Student: The target is the TnpV protein from Selenomonas: MTEEEILHSHFGEWGSMRRDYLRRTQPEEWARMVREGIAEQYLRDYDDVVYDQFVQMTEEACRRDGVTEELKKRDVMKWIRAYNSVLAEVREILRYEVMPPIEEASM

The starting antibody Fv, numbered sequentially along each chain, is: VH: QVQLVQSGAEVKKPGASVKVSCKASGYKFLLYPMHWVRQAPGQGLEWMGWIEPGEGKTNFAQIFQGRVTLTRDTSISTAYMDLNRLKSDDTAVYYCARGPPPLGIRSIGNMQVWGAGTTVTVSS VL: DIQMTQSPSSLSASVGDRVTITCQASQDIRKYLNWYQQQPGKAPKLLIYDASTLQTGVPSRFSGSGSGTDFTFTISSLQPEDIGTYYCQQKYSGLTFGGGTKLEIK

This is the structural model for those sequences.
């Protein structure tokens, strides 16, 4: 894929986030990945791995916080608020891992 | 099913170079860092460096800076370690070891899957 | 570089004994320490990461504790298959292995 094609493609939430991070913070590495023709495969694989982690973490956090089918039946609005809170928590953790601050990325 | 298969034993003279290969299978090669660790006879483990196969970034232990080169061929999922200007005290078993998925900055140092090792003997 | 001092360098114990190995870092490495087992003739195997977290598939008789500069690895009840050399490894800044502890079974 050309860089133009990659920029207009969908790589999922995490793959697209990683693409934008690499382009911003590691432009030489990004250019090499595009030139070598591995950027697309990298981003698709990246999204798959992080998405699997996201699902697992969300399921665990739902169990921890009582976000269950029983709660959904009993009080759907309370379930929605609790579920959205879980999603926000998990996304915050993973965003930090996918796009670490530059000073920590050097570690 | 995850496997790291290393190239065979090498015998070298002082001053030569050696290239050890590590062929990966059973996982998404581009995402996982690859470490190289050596062990001299009767001695402990010594970390040499790591490469990120996707980004192409490398990091080396200071003692190996300038002597070791880490590369990979993404088309055959293979990592390489080149060590030049060999001395007799470079005689060791050389391991490749795969790091974790690309989550968590400090987890990169977790060497979860190891190759069987490649014996390199440097003698006159 | 961060130096890792591991004690003892060797030890001999009986099946069923509690075994304790220590590792000291030359500076504060928080919890960023791993433990590996290397059985004779084999490649190392990761047992514990982040000082105390057990790697998947590792028996519960293995444990780790500590933070900062002082770390402890424990085998609660030694088994015959636990023979080998144990290494700590810091991952706070660069990567450094301890000198190893050779464990023999009486």
């Amino acid at each position: 894929m050309t860089e133009e094609e990659i920029l207009h493609s969908h790589f999922g939430e995490w793959g697209s986030m990683r693409r934008d991070y690499l382009r911003r913070t590691q432009p030489e590495e990004w250019a090499r990945m595009v030139r070598e023709g591995i950027a697309e495969q990298y981003l698709r694989d990246y999204d798959d791995v992080v998405y699997d982690q996201f699902v697992q973490m969300t399921e665990e956090a739902c169990r921890r916080d009582g976000v269950t089918e029983e709660l959904k039946k009993r009080d759907v609005m309370k379930w929605i608020r609790a579920y959205n809170s879980v999603l926000a928590e998990v996304r915050e953790i993973l965003r930090y891992e996918v796009m670490p601050p530059i000073e920590e990325a050097s570690m | 099913q995850v496997q790291l298969v290393q190239s065979g034993a090498e015998v070298k003279k002082p001053g030569a170079s050696v290239k050890v290969s590590c062929k990966a299978s059973g996982y998404k090669f581009l995402l996982y860092p690859m470490h190289w660790v050596r062990q001299a006879p009767g001695q402990g483990l010594e970390w040499m460096g790591w490469i990120e196969p996707g980004e192409g970034k490398t990091n080396f232990a200071q003692i190996f800076q300038g002597r070791v080169t880490l590369t990979r061929d993404t088309s055959i999922s293979t990592a390489y370690m080149d060590l030049n200007r060999l001395k007799s005290d470079d005689t060791a078993v050389y391991y490749c070891a795969r790091g974790p998925p690309p989550l968590g900055i400090r987890s990169i140092g977790n060497m979860q899957v190891w190759g069987a090792g490649t014996t390199v003997t440097v003698s006159s | 570089d961060i130096q890792m001092t591991q004690s003892p360098s060797s030890l001999s114990a009986s099946v069923g004994d509690r075994v304790t190995i220590t590792c000291q870092a030359s500076q504060d490495i928080r919890k960023y320490l791993n433990w590996y087992q290397q059985q004779p003739g084999k490649a190392p195997k990761l047992l514990i990461y982040d000082a105390s977290t057990l790697q998947t598939g590792v028996p519960s008789r293995f444990s780790g504790s500590g933070s900062g500069t002082d770390f402890t690895f424990t085998i609660s009840s030694l088994q015959p298959e636990d023979i080998g050399t144990y290494y700590c490894q810091q991952k706070y800044s660069g990567l450094t292995f301890g000198g190893g502890t050779k464990l023999e079974i009486k």

Tutor: Every structure and binding outcome here is predicted by computation, not measured.

Student: How would you describe the impact of heavy G54I/G56E/G104R on binding?

Tutor: Strongly negative, most likely, with no reliable complex predicted. In the starting design, our reference, heavy G54 grazes target M33, I38 and Y42, heavy G56 brushes target R32, and the heavy G104 backbone hydrogen-bonds to target E97. Side chains may crowd these spots, but no single substitution can be blamed.

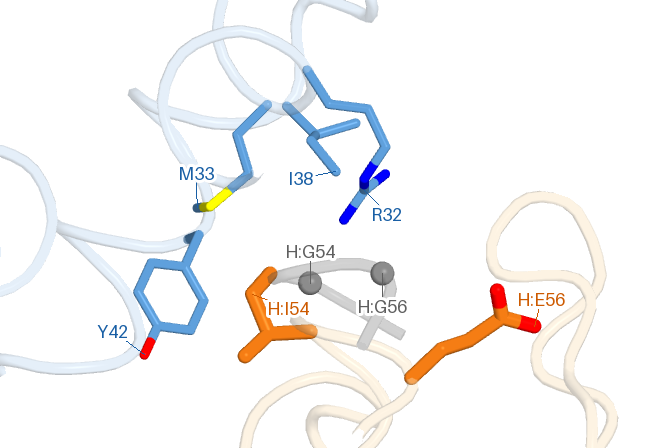
Heavy G54I/G56E near target R32, M33, I38 and Y42, with old side chains gray, new ones orange and target residues blue. In every panel, a dashed line is a polar contact in that particular model; a bond that most other predictions lack is treated as absent in the text.

Student: Does heavy L30V/L31M/R106K reduce binding to the target?

Tutor: Yes, the prediction falls sharply and offers no trustworthy pose. In CDR-H1, heavy L30 rests against target I38, Q41 and Y42, and heavy L31 against target Y42, D45, Y46 and V49. Heavy R106 meets target M107. The substitutions are chemically mild, so side-chain shape may matter.

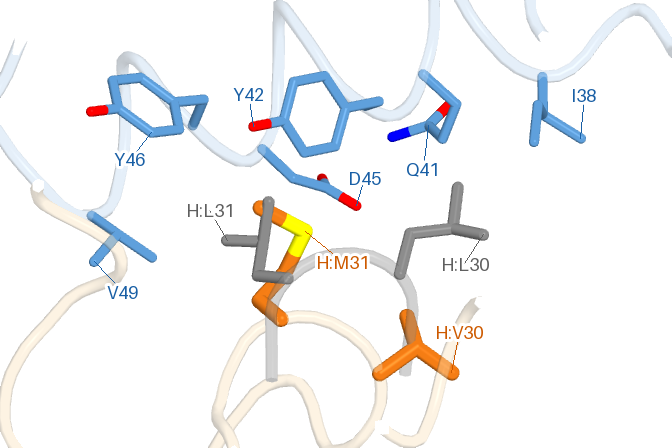
Heavy L30V/L31M beside target I38, Y42, Y46 and V49.

Student: Should I expect heavy K28Y/P102W with light Y92V to boost binding?

Tutor: No, expect a steep decline, again without a credible pose. Heavy K28 forms salt bridges with target D45 and D48, which tyrosine cannot do. Tryptophan also adds bulk where heavy P102 meets target Y46, while light Y92 only skims target M107.

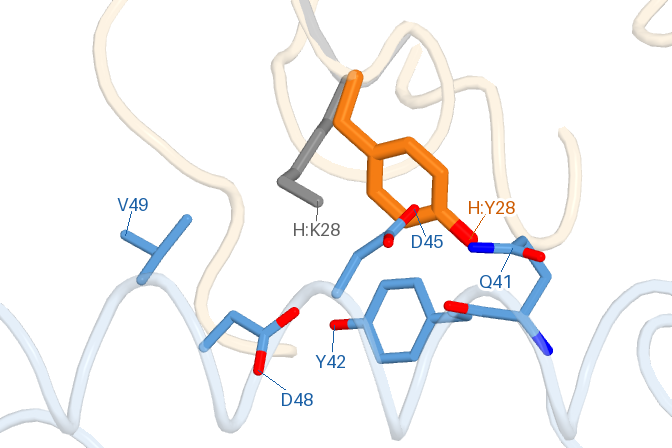
Heavy K28Y, overlaid on the earlier pose, near target D45 and D48.

Student: What is the impact of heavy Y32R/G56W/R106F?

Tutor: Very negative, most likely. Heavy Y32 lies just within reach of target V49, heavy G56 grazes target R32, and heavy R106 lies against target M107. With no dependable pose for the variant, the contacts leave the cause open.

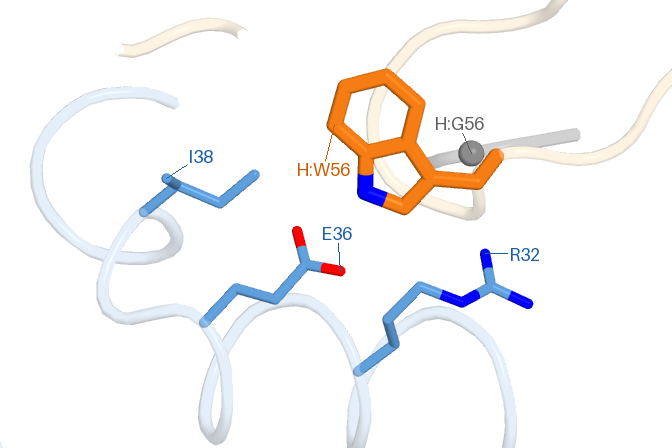
Heavy G56W, overlaid on the earlier pose, near target R32, E36 and I38.

Student: Does heavy L30S/L31V reduce binding?

Tutor: Yes, it is predicted to reduce it greatly, and no convincing complex forms. Both leucines cover the helical face around target Y42. Shortening both and making one polar plausibly removes too much hydrophobic contact.

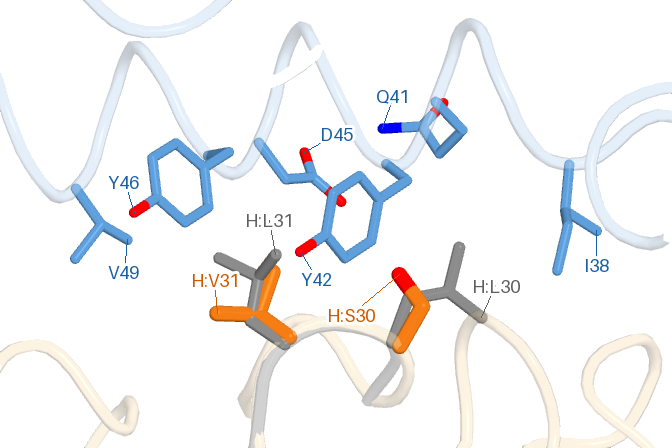
Heavy L30S/L31V, overlaid on the earlier pose, near target I38, Y42, Y46 and V49.

Student: Should I expect heavy L31V/P101L/I108R to boost binding?

Tutor: Yes, a boost is likely, and this becomes the reference. Heavy V31 keeps the leucine's partners, suggesting that serine was the main trouble in the previous variant. Heavy P101 met only target V49, whereas leucine also reaches target Y46 and V50, a patch suited to a hydrophobic side chain. Heavy R108 brushes target A105 and M107, where isoleucine had no stable contact. Nearby, heavy K28 and Y32 settle against target V49, though heavy L103 leaves target V50.

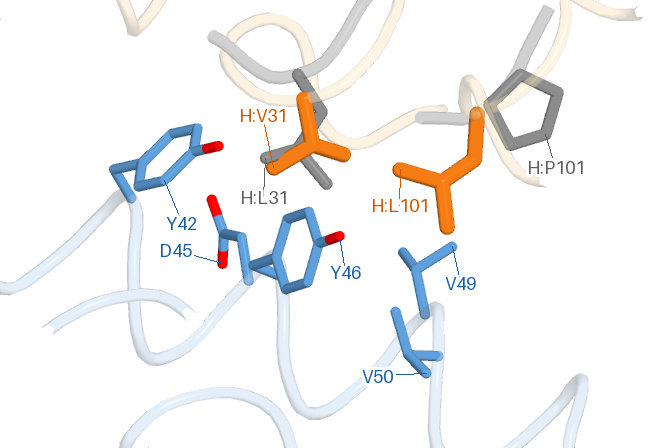
Heavy L31V/P101L beside target Y42, Y46, V49 and V50.

Student: How would you describe the impact of heavy E52Q/G56L?

Tutor: Positive, most likely, so both are carried forward. In CDR-H2, heavy L56 lies along target R32, which glycine only grazed; arginine's hydrocarbon stem can suit a leucine. Heavy Q52 lightly touches target Y42, where glutamate had no lasting contact. Either could outweigh the loss of heavy E55's backbone hydrogen bond to target R32 and heavy L101's contact with target V50.

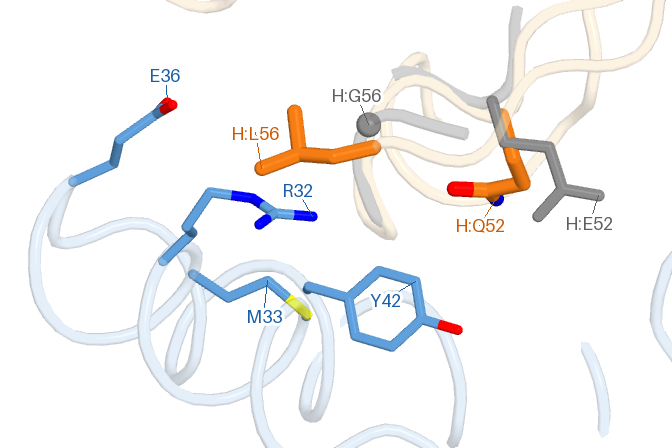
Heavy E52Q/G56L near target R32 and Y42.

Student: Does heavy G104S/R106F with light R30G reduce binding?

Tutor: No, predicted binding holds, and the reference stays. In CDR-H3, heavy S104 skims target E97 as glycine did. Heavy R106 has no stable partner by now, and phenylalanine only brushes target M107. Light position 30 makes no steady contact either way.

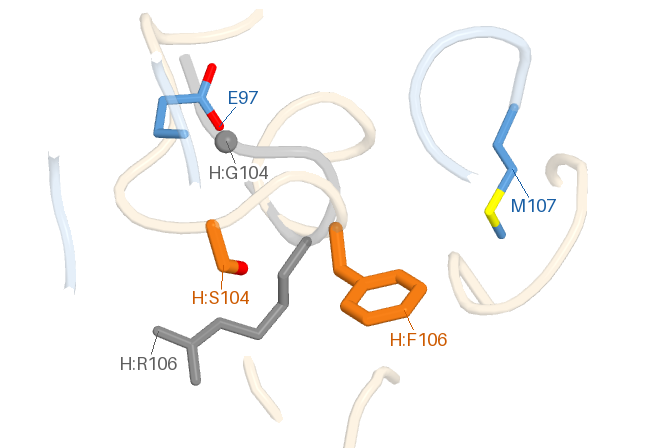
Heavy G104S/R106F near target E97 and M107.

Student: Should I expect heavy V31L/L56G/L101P to boost binding?

Tutor: No, expect a decline. Heavy L31 adds contact with target Y42, but heavy G56 largely lets go of target R32, and heavy P101 loses target V49, as do heavy K28 and Y32. Despite some gains elsewhere, these reversions suggest that covering target V49 and R32 is valuable.

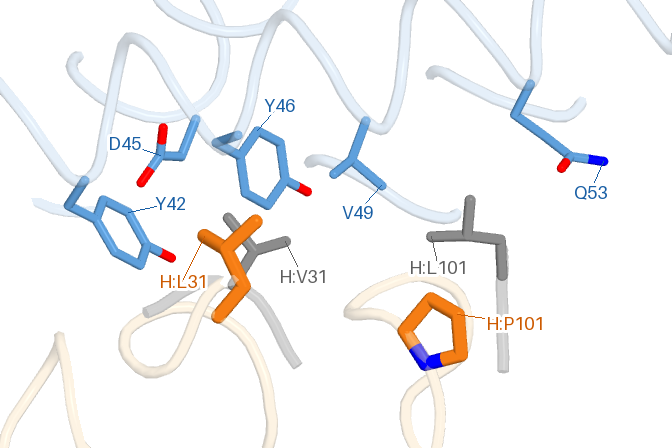
Heavy V31L/L101P near target Y42, Y46 and V49.

Student: What is the impact of heavy G104S/R108D?

Tutor: Negligible, most likely, so neither is kept. Heavy S104 gains a backbone hydrogen bond to target E97, while heavy D108 loses the one arginine makes to the target M107 backbone. These may offset each other, or both may matter little.

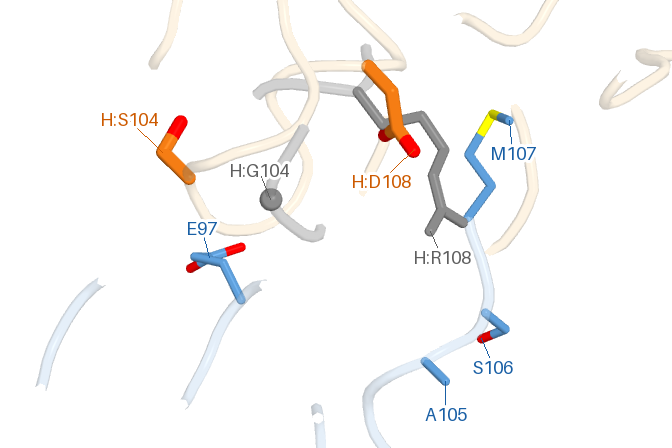
Heavy G104S/R108D near target E97 and M107.

Student: Does heavy L30M/R108F reduce binding?

Tutor: No, binding is expected to hold, leaving the reference unchanged. Heavy M30 keeps leucine's current partners, target Q41 and Y42, and adds target I38. Heavy F108 trades the hydrogen bond for nonpolar contact with target M107. A long hydrophobic residue seems sufficient at heavy 30, and heavy 108 looks permissive.

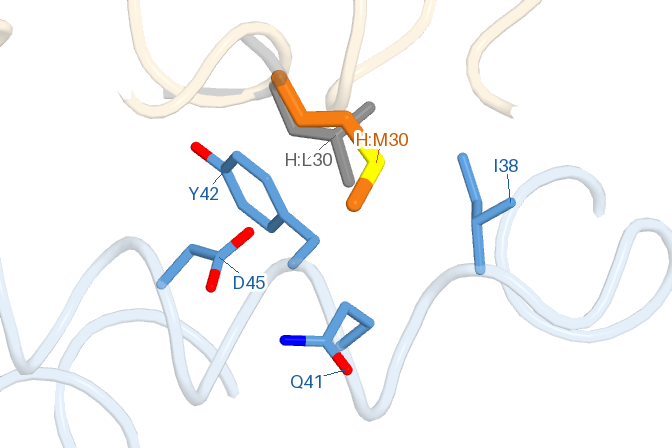
Heavy L30M beside target I38, Q41 and Y42.

Student: Should I expect heavy L30A/P102G/R108K to boost binding?

Tutor: No, expect a large decline and a shifted pose. Heavy A30 loses target Q41 and hardly reaches Y42. Heavy G102 skims target E97 as proline did, and heavy K108 meets target M107 while hydrogen-bonding to the S106 backbone instead. Heavy E55 loses its hold on target Y42, and framework heavy R72 its salt bridge to target E36. I suspect the alanine, since every variant that shortens heavy L30 fares badly, though none tests it alone.

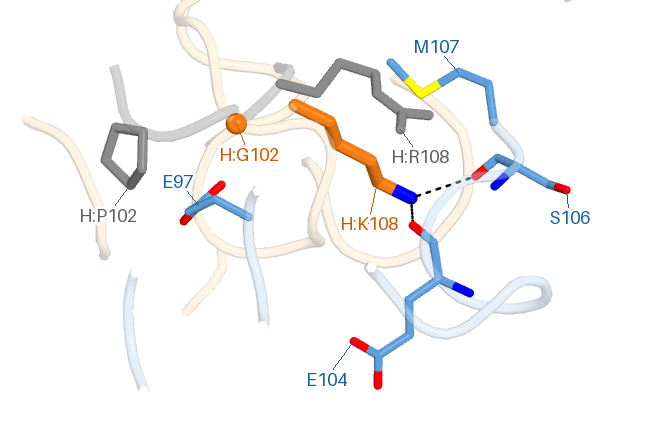
Heavy P102G/R108K near target E97, S106 and M107, with the old binder overlaid on the new pose.

Student: How would you describe the impact of heavy G54D/E55Y/K57Q?

Tutor: Severely negative, most likely, with no reliable pose. Heavy E55 forms a salt bridge with target R18, hydrogen-bonds to Y42 and rests against L22. Tyrosine removes its charge, while aspartate at heavy 54 puts a charge beside hydrophobic target M33 and I38. Either could be costly, and heavy K57's contact with target Q26 may suffer too.

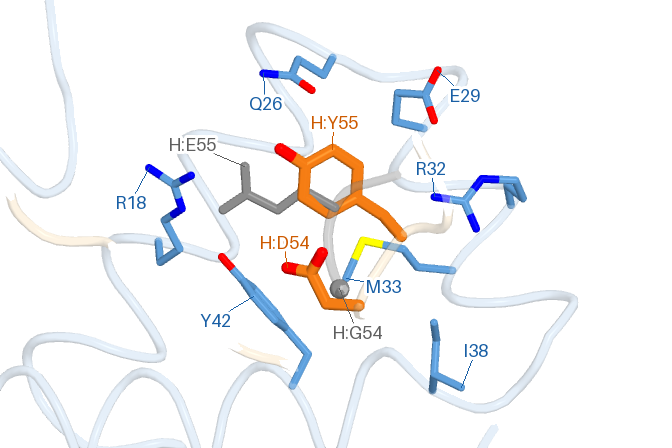
Heavy G54D/E55Y near target R18, M33, I38 and Y42.

Student: Does heavy P102G/G104S/R106F reduce binding?

Tutor: No, it is predicted to increase it, giving a new reference. Heavy S104, where glycine only grazed target E97, hydrogen-bonds to it and contacts target Y96. Heavy F106 also lies against that tyrosine, an aromatic pairing replacing an idle arginine. Heavy G102 still only skims target E97. The serine and phenylalanine brought no gain alongside light R30G, so glycine may free the loop to place them, although that is an inference.

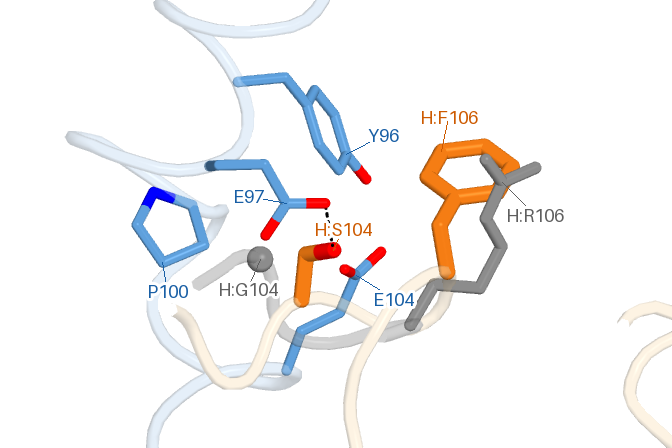
Heavy G104S/R106F near target Y96 and E97, with the old binder overlaid on the new pose.

Student: Should I expect heavy K28I/G54P/K57I to boost binding?

Tutor: No, expect a large drop. Heavy I28 still touches target D45 and V49 but cannot form the D45 salt bridge. Heavy P54 presses against target M33, which glycine only grazed, and heavy I57 keeps just lysine's faint contact with target Q26. Heavy E55 loses its salt bridge to target R18 and hydrogen bond to Y42, perhaps because the neighboring proline reshapes the loop.

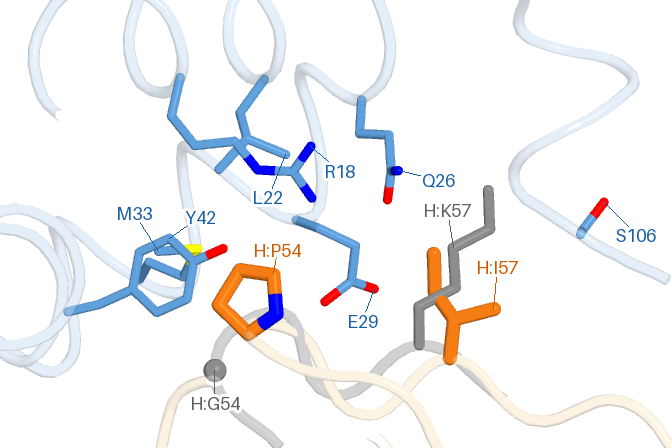
Heavy K57I/G54P near target R18, Q26, M33 and Y42.

Student: Which design is best overall?

Tutor: The last reference, carrying heavy L31V/E52Q/G56L/P101L/P102G/G104S/R106F/I108R. It has a confidently modelled interface and is predicted to bind far better than the start: VH: QVQLVQSGAEVKKPGASVKVSCKASGYKFLVYPMHWVRQAPGQGLEWMGWIQPGELKTNFAQIFQGRVTLTRDTSISTAYMDLNRLKSDDTAVYYCARGPLGLSIFSRGNMQVWGAGTTVTVSS VL: DIQMTQSPSSLSASVGDRVTITCQASQDIRKYLNWYQQQPGKAPKLLIYDASTLQTGVPSRFSGSGSGTDFTFTISSLQPEDIGTYYCQQKYSGLTFGGGTKLEIK

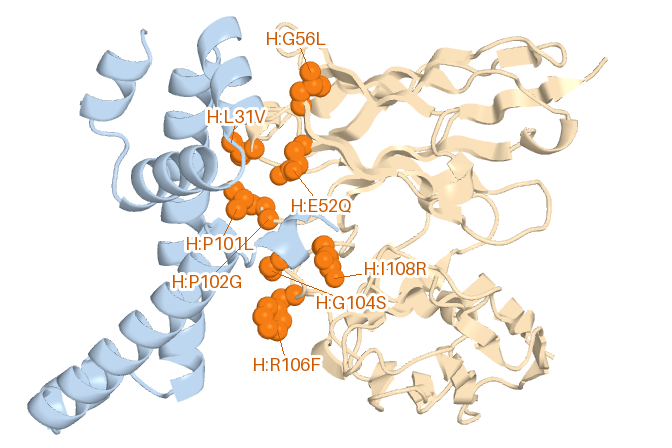
The final complex, with the target pale blue, the binder pale orange and side chains that differ from the start as orange spheres.

Student: What does this target want from a binder?

Tutor: The predictions favor a heavy-chain interface with hydrophobic cover over target Y42, Y46, V49 and V50: leucine or methionine at heavy 30, valine or leucine at 31, and leucine at 101. Around it, they favor heavy K28 pairing with target D45, heavy E55 with target R18 and Y42, heavy R72 with target E36, and heavy L56 along target R32. At target Y96 and E97, they favor a small hydrogen-bonding side chain at heavy 104 and an aromatic one at 106, together with glycine at 102. Heavy 108 tolerates varied chemistry.

They argue against shortening heavy L30, replacing heavy G54, or removing the charge of heavy K28 or E55, though each warning rests on variants with several substitutions.